Nanobody substitutions against 6-carboxy-5,6,7,8-tetrahydropterin synthase

The target is 6-carboxy-5,6,7,8-tetrahydropterin synthase from Eubacteriales.

Target sequence: MKYHRLKYRLCMQHSFDGKIEHKHQHLIEIEIVARQMEEDFLEFASMNSILEEVFGPYQYKYLNEYPEFEGDTSIEHLGEVFYGKVKHALEEQHWKFARFEISETPLRIYAIVEETF

Starting nanobody, numbered sequentially along the chain: EVQLVESGGGLVQPGGSLRLSCAASGFDFPYFLMYWVRQAPGKGLEWVATIGARKGTTYYVDSVKGRFTISRDNAKKSLYLQMNSLRAEDTAVYYCARSYGYAPDLRALVNRIDYRGQGTLVTVSS

The predicted pose of the binder on its target:
């Protein structure tokens, strides 16, 4: 089993109270662990290109405006939403999703795990 | 693969009610933002309502606020639209749709649909 581990840095804006005049910018770090499914080699997109497609539209954006976050931009809720997006995107491109991590500081990480390795 | 199957359309008098259903399969339904969109005869697609995946937050086009209620059942992979106080202007084919989001303008969501069903016809006529 060969696992790929990629980090992605997302610079986003949000406000805790939903008021745009209180918005501020955060740099969040996302880490994804996945493996290629070797039985299906026909068309593999790289993890890098998949992550850019999933997260790129949010770079420097005010996330409170986007309905998929439902007015909650806490790191845990962002993690749940991003997990669903990235899991789907990876599996569509024949990657087996294993682990998702999201953090705004290196000392506090929210993780969603599907495979132990 | 991904399937969305709408049902519950029909002929109803003005002021009447209908409940639309959408059965979803082939994707992880609880992680997707879901929509109803509609197309009146001779017109383009119009966004009607959106429901969030995790908290169930609802959004409606102004013309249906107070009359329509979008809901979902993640365990049954089903999306619903309760339509009350129907008007002739609500006559359209209604489509269940999913999207990743990426649109802060909810009206532009019709340009972000990656899958939709075949539609179910709602006719409001006396």
């Amino acid at each position: 089993m060969k696992y790929h581990r990629l980090k992605y840095r997302l610079c986003m804006q949000h406000s805790f109270d939903g008021k745009i005049e209180h918005k501020h910018q955060h740099l969040i770090e996302i880490e994804i662990v996945a493996r290629q499914m070797e039985e299906d080699f026909l068309e593999f997109a790289s993890m890098n290109s998949i992550l850019e497609e999933v997260f790129g539209p949010y770079q420097y954006k005010y996330l409170n405006e986007y309905p998929e976050f439902e007015g909650d931009t806490s790191i845990e809720h962002l993690g749940e939403v991003f997990y669903g997006k990235v899991k789907h995107a990876l599996e569509e491109q024949h990657w087996k999703f294993a682990r998702f991590e999201i953090s705004e500081t290196p000392l506090r990480i929210y993780a969603i795990v599907e495979e132990t390795f | 693969e991904v399937q969305l199957v709408e049902s519950g359309g029909g002929l109803v008098q003005p002021g009447g009610s209908l409940r639309l259903s959408c059965a979803a399969s082939g994707f992880d339904f609880p992680y997707f933002l879901m929509y109803w969109v509609r197309q009146a005869p001779g017109k383009g697609l119009e966004w009607v309502a959106t429901i969030g995946a995790r908290k169930g937050t609802t959004y409606y086009v102004d013309s249906v606020k107070g009359r329509f209620t979008i809901s979902r059942d993640n365990a049954k992979k089903s999306l619903y639209l309760q339509m009350n106080s129907l008007r002739a202007e609500d006559t359209a084919v209604y489509y269940c749709a999913r999207s990743y989001g990426y649109a802060p303008d909810l009206r532009a969501l019709v340009n972000r649909i990656d899958y939709r069903g075949q539609g179910t016809l709602v006719t409001v006529s006396s």

Every structure here is modeled, and every binding outcome is a prediction drawn from those models rather than a measurement.

The first design carries Y31F/R54T, and its predicted affinity is higher than that of the starting nanobody. In CDR1, Phe31 keeps the tyrosine's packing against target Tyr83 and Gly84 and adds Lys87. In CDR2, Thr54 gives up the arginine's salt bridge to target Glu80, but keeps the backbone hydrogen bond to Glu70 and gains hydrogen bonds to Glu70 and His77. Either substitution could account for the gain, and both carry forward in the incumbent, the best design so far.

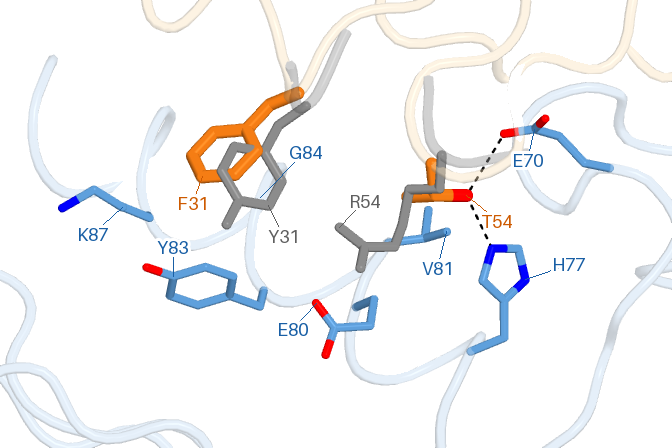
Y31F/R54T, with old side chains in gray, new ones in orange and target residues in blue, including Glu70, His77, Glu80, Tyr83 and Lys87. Each close-up shows one of several predicted models, with close polar atoms joined by dashes; the description keeps to bonds found in a majority of the models.

With Y100F in CDR3, predicted affinity increases. Tyr100 hydrogen-bonds to target His88 and rests against it. Phe100 loses that bond but lies against Gly84 and Lys85 as well as His88, keeping its backbone hydrogen bond to Lys85. Broader ring packing on this helix seems worth more than the hydroxyl. This design becomes the incumbent.

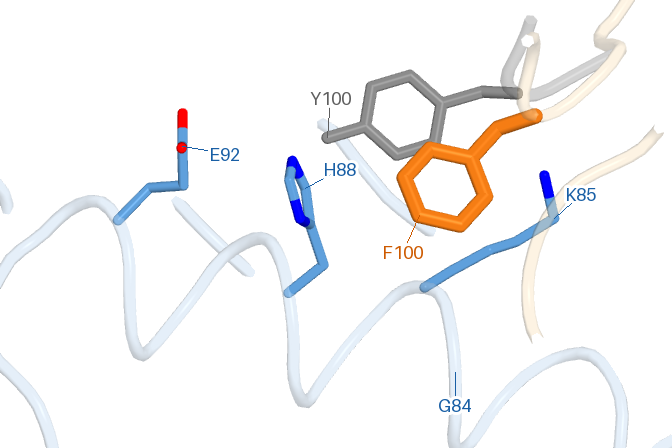
Y100F beside target Gly84, Lys85, His88 and Glu92.

F32Y in CDR1 is predicted to be harmful. The ring's packing on target His88 gives way to a hydrogen bond, and the binder's neighboring Phe31 loses touch with target Lys87. Here too, nonpolar contact appears to suit His88 better than a hydroxyl does. Phe32 stays.

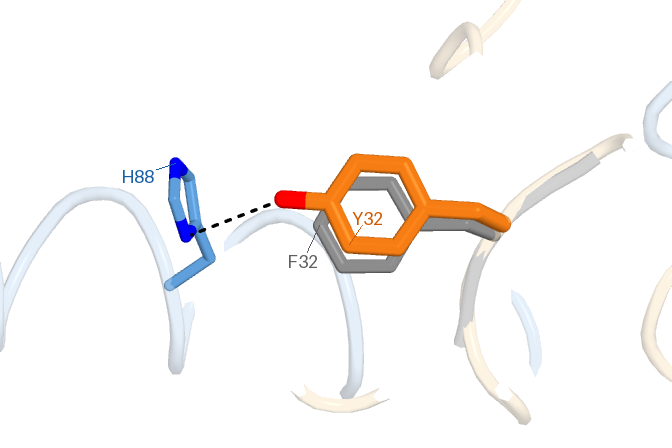
F32Y beside target His88.

Predicted binding is weaker with K55Y in CDR2. Tyrosine preserves the lysine's backbone hydrogen bond and its contact with target Glu70, Asp72 and His77, but the salt bridge to Asp72 becomes a hydrogen bond. Binder Thr54 also loses one bond to target Glu70. This acidic loop probably favors a positive charge, and the incumbent keeps Lys55.

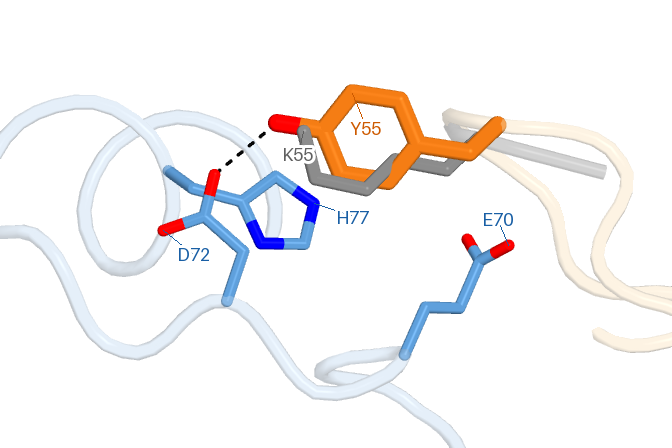
K55Y with target Glu70, Asp72 and His77.

The pair F32Y/P104K leaves predicted affinity about the same. Tyr32 again trades packing for a hydrogen bond to target His88. In CDR3, Lys104 retains the proline's contacts with target Glu65 and Tyr66 and adds a salt bridge to Glu65, while binder Tyr102 and Leu109 lose packing on target Val54 and Pro67, respectively. Since F32Y alone is unfavorable, the lysine may be compensating for it. Neither substitution is kept.

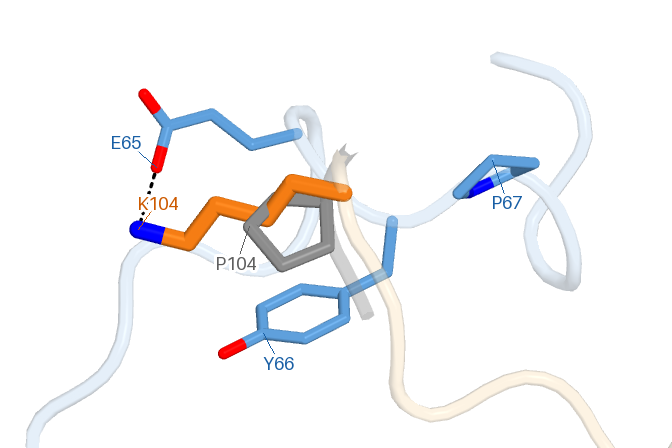
P104K near target Glu65, Tyr66 and Pro67.

For F31L/G52K, predicted affinity is far lower. In the incumbent, Phe31 lies along a target helix and Gly52 in CDR2 only grazes target Glu70. The variant cannot be placed reliably on the target, so there are no new contacts to compare. A lysine might crowd the Glu70 loop, or the missing ring might matter, and this design cannot separate the two. Both are dropped.

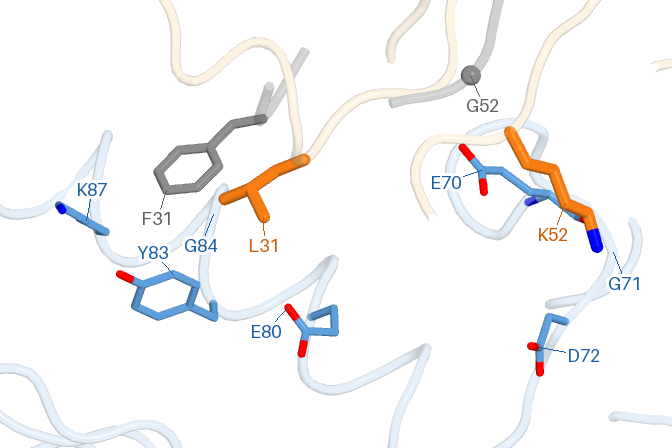
F31L/G52K among target residues including Glu70, Asp72, Tyr83 and Lys87.

A103P in CDR3 decreases predicted affinity. Ala103 only brushes target Tyr66 and Pro67, and the proline makes similarly faint contact with Pro67. Next door, however, binder Tyr102 loses its hydrogen bond to the target Val54 backbone and its packing on Val54 and Pro57. Proline's constrained backbone may shift the loop, a cost that a new bond from binder Tyr59 to the target Pro67 backbone apparently does not repay. The incumbent stands.

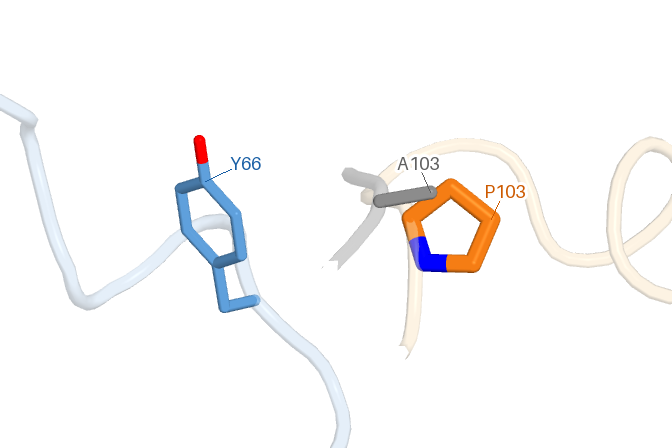
A103P next to target Tyr66.

The design with F31W has weaker predicted binding. Tryptophan still covers target Tyr83 and Gly84 but touches Glu80 in place of Lys87, and binder Tyr59 comes away from target Pro67. The larger ring may need a different seat on the helix, disturbing the fit elsewhere. Phe31 is retained.

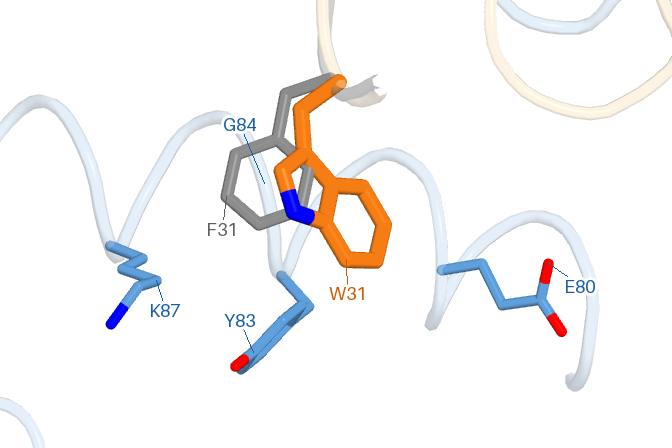
F31W against target Glu80, Tyr83, Gly84 and Lys87.

Predicted affinity decreases sharply with L33N in CDR1. Leucine packs against target Glu68, which the polar asparagine scarcely reaches. Binder Tyr102 also loses both its hydrogen bond and its packing at target Val54, and binder Leu109 leaves target Pro67, although binder Tyr59 gains a bond to that proline's backbone. Leu33, which is kept, may provide hydrophobic support for CDR3.

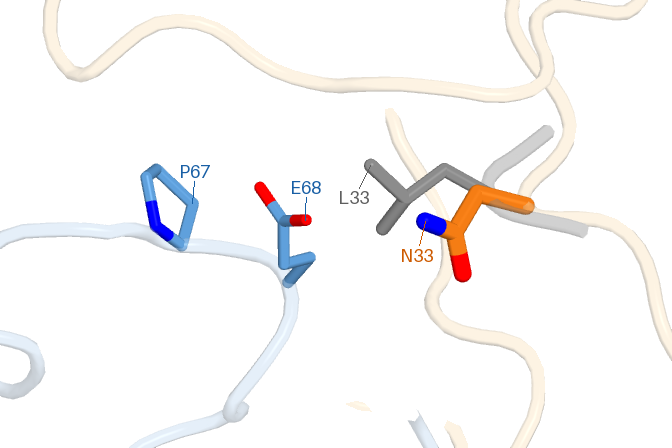
L33N near target Pro67 and Glu68.

Combining G52R/R98T makes predicted binding much weaker. Both original residues make only marginal contact in the incumbent, Gly52 with target Glu70 and Arg98 in CDR3 with target His88. The variant has no dependable bound arrangement, so contacts cannot apportion the loss, and the pair is set aside.

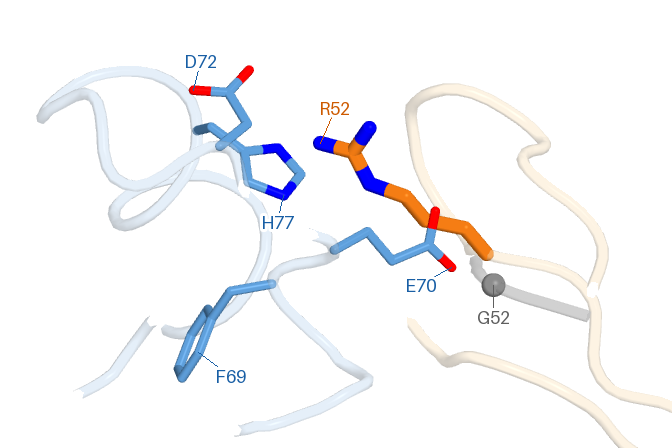
G52R with target Phe69, Glu70, Asp72 and His77.

On its own, G52R is predicted to be very harmful. The glycine's light touch on target Glu70 again gives way to an uncertain model of the complex, so arginine here is enough for a large loss without R98T. Binder residues 53 through 57 all make backbone hydrogen bonds to target Glu70, and glycine probably leaves the room this arrangement needs. The same reasoning could apply to the earlier lysine. Gly52 remains.

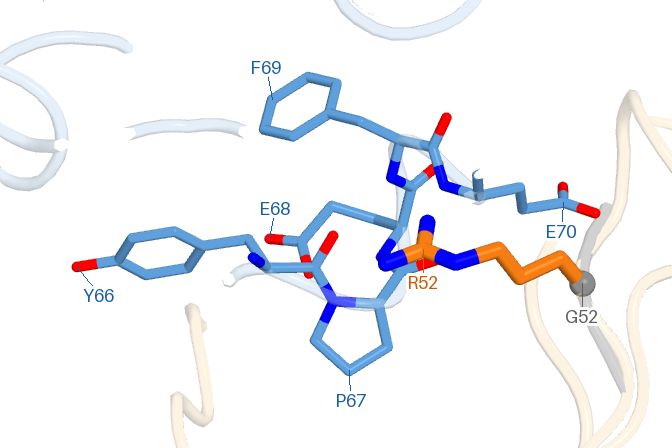
G52R laid onto the incumbent's pose, with target Tyr66 through Glu70.

Y102F in CDR3 gives lower predicted affinity. Removing the hydroxyl removes the hydrogen bond to the target Val54 backbone. The ring still meets target Pro57 and Tyr58, and the backbone bond to Glu68 survives, but packing on Val54 and Lys85 disappears. Binder Phe100 also slips off target Gly84. This hydroxyl seems to hold its ring in place, and Tyr102 is kept.

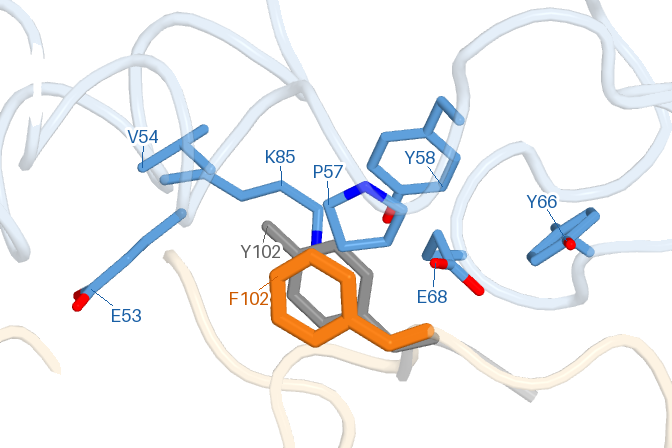
Y102F among target residues including Val54, Pro57, Tyr58, Glu68 and Lys85.

With F32R, predicted binding is far weaker. Arginine hardly engages target His88, where the phenylalanine rests. Binder Phe31 loses target Lys87, and binder Phe100 loses both its contact with target Gly84 and its backbone bond to Lys85. New packing by binder Asp28, Leu33 and Tyr102 does not make up for this. A flexible, charged side chain seems a poor replacement for the ring on this helix, and the incumbent is unchanged.

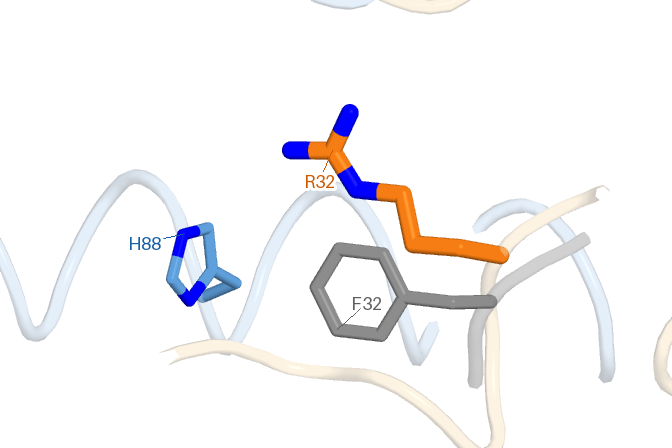
F32R beside target His88.

A103T is predicted to be helpful. Like alanine, threonine only skims target Tyr66 and Pro67. Binder Tyr59 gains a hydrogen bond to the target Pro67 backbone, while binder Leu109 loses contact with that residue. The same bond appears in the unfavorable A103P and L33N designs, so the contacts do not fully explain the gain, though here binder Tyr102 keeps its hold. This design becomes the incumbent.

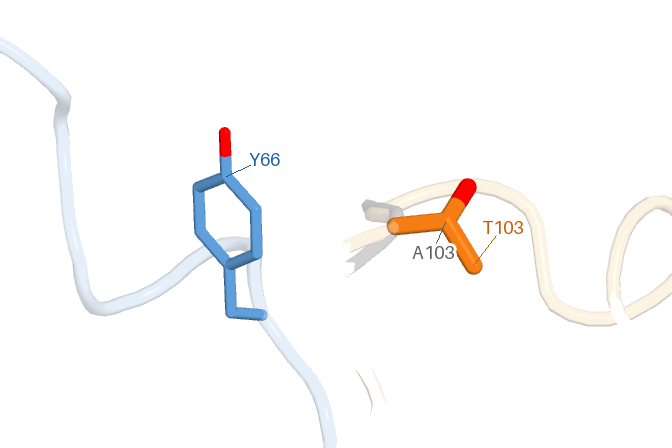
A103T next to target Tyr66.

Predicted affinity is lower with L33G. The leucine's packing on target Glu68 vanishes, glycine makes no consistent contact in its place, and binder Phe100 loses target Gly84. Together with the asparagine result, this suggests that the position benefits from hydrophobic bulk. Leu33 stays.

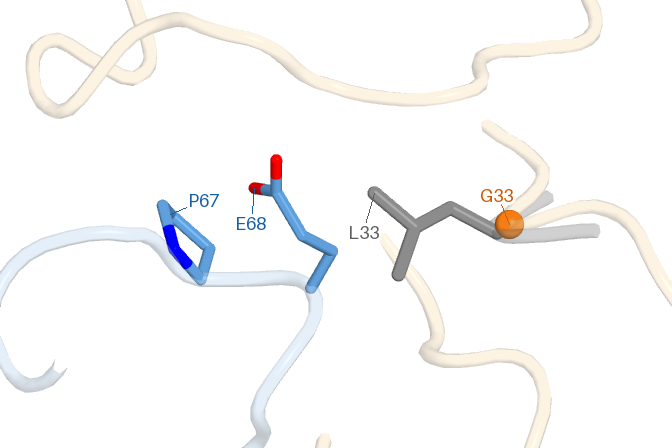
L33G near target Pro67 and Glu68.

The best design overall is Y31F/R54T/Y100F/A103T, with predicted binding far stronger than that of the starting nanobody.

Final sequence: EVQLVESGGGLVQPGGSLRLSCAASGFDFPFFLMYWVRQAPGKGLEWVATIGATKGTTYYVDSVKGRFTISRDNAKKSLYLQMNSLRAEDTAVYYCARSFGYTPDLRALVNRIDYRGQGTLVTVSS

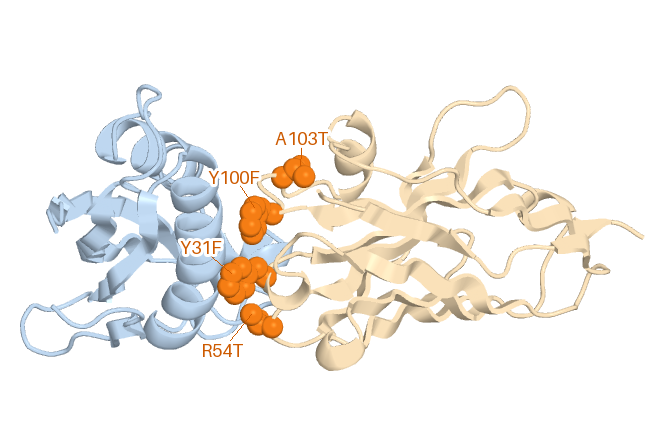
The whole final complex, with the target in pale blue, the binder in pale orange and side chains that differ from the start as orange spheres.

Against the target helix running through Tyr83 to His88, the predictions favor phenylalanine at binder positions 31, 32 and 100. Tyrosine does less well at 32 and 100, as do arginine at 32 and tryptophan at 31, although the advantage of Phe31 over tyrosine is never separated from that of Thr54. Around target Glu70, Asp72 and His77, they favor an intact set of CDR2 backbone hydrogen bonds, with threonine at 54, a positive lysine at 55 and glycine at 52.

In CDR3, the models prefer Tyr102 with its hydroxyl bonded to the target Val54 backbone, threonine beside it at 103, and apparent support from the hydrophobic Leu33 of CDR1. Binder Tyr59, Pro104 and Leu106 cover target Glu65 through Pro67, and lysine at 104 remains untested on its own. The substitutions to avoid, on these predictions, are long basic side chains at binder position 52, arginine at 32, asparagine or glycine at 33, proline at 103, and removal of the Lys55 charge or the Tyr102 hydroxyl.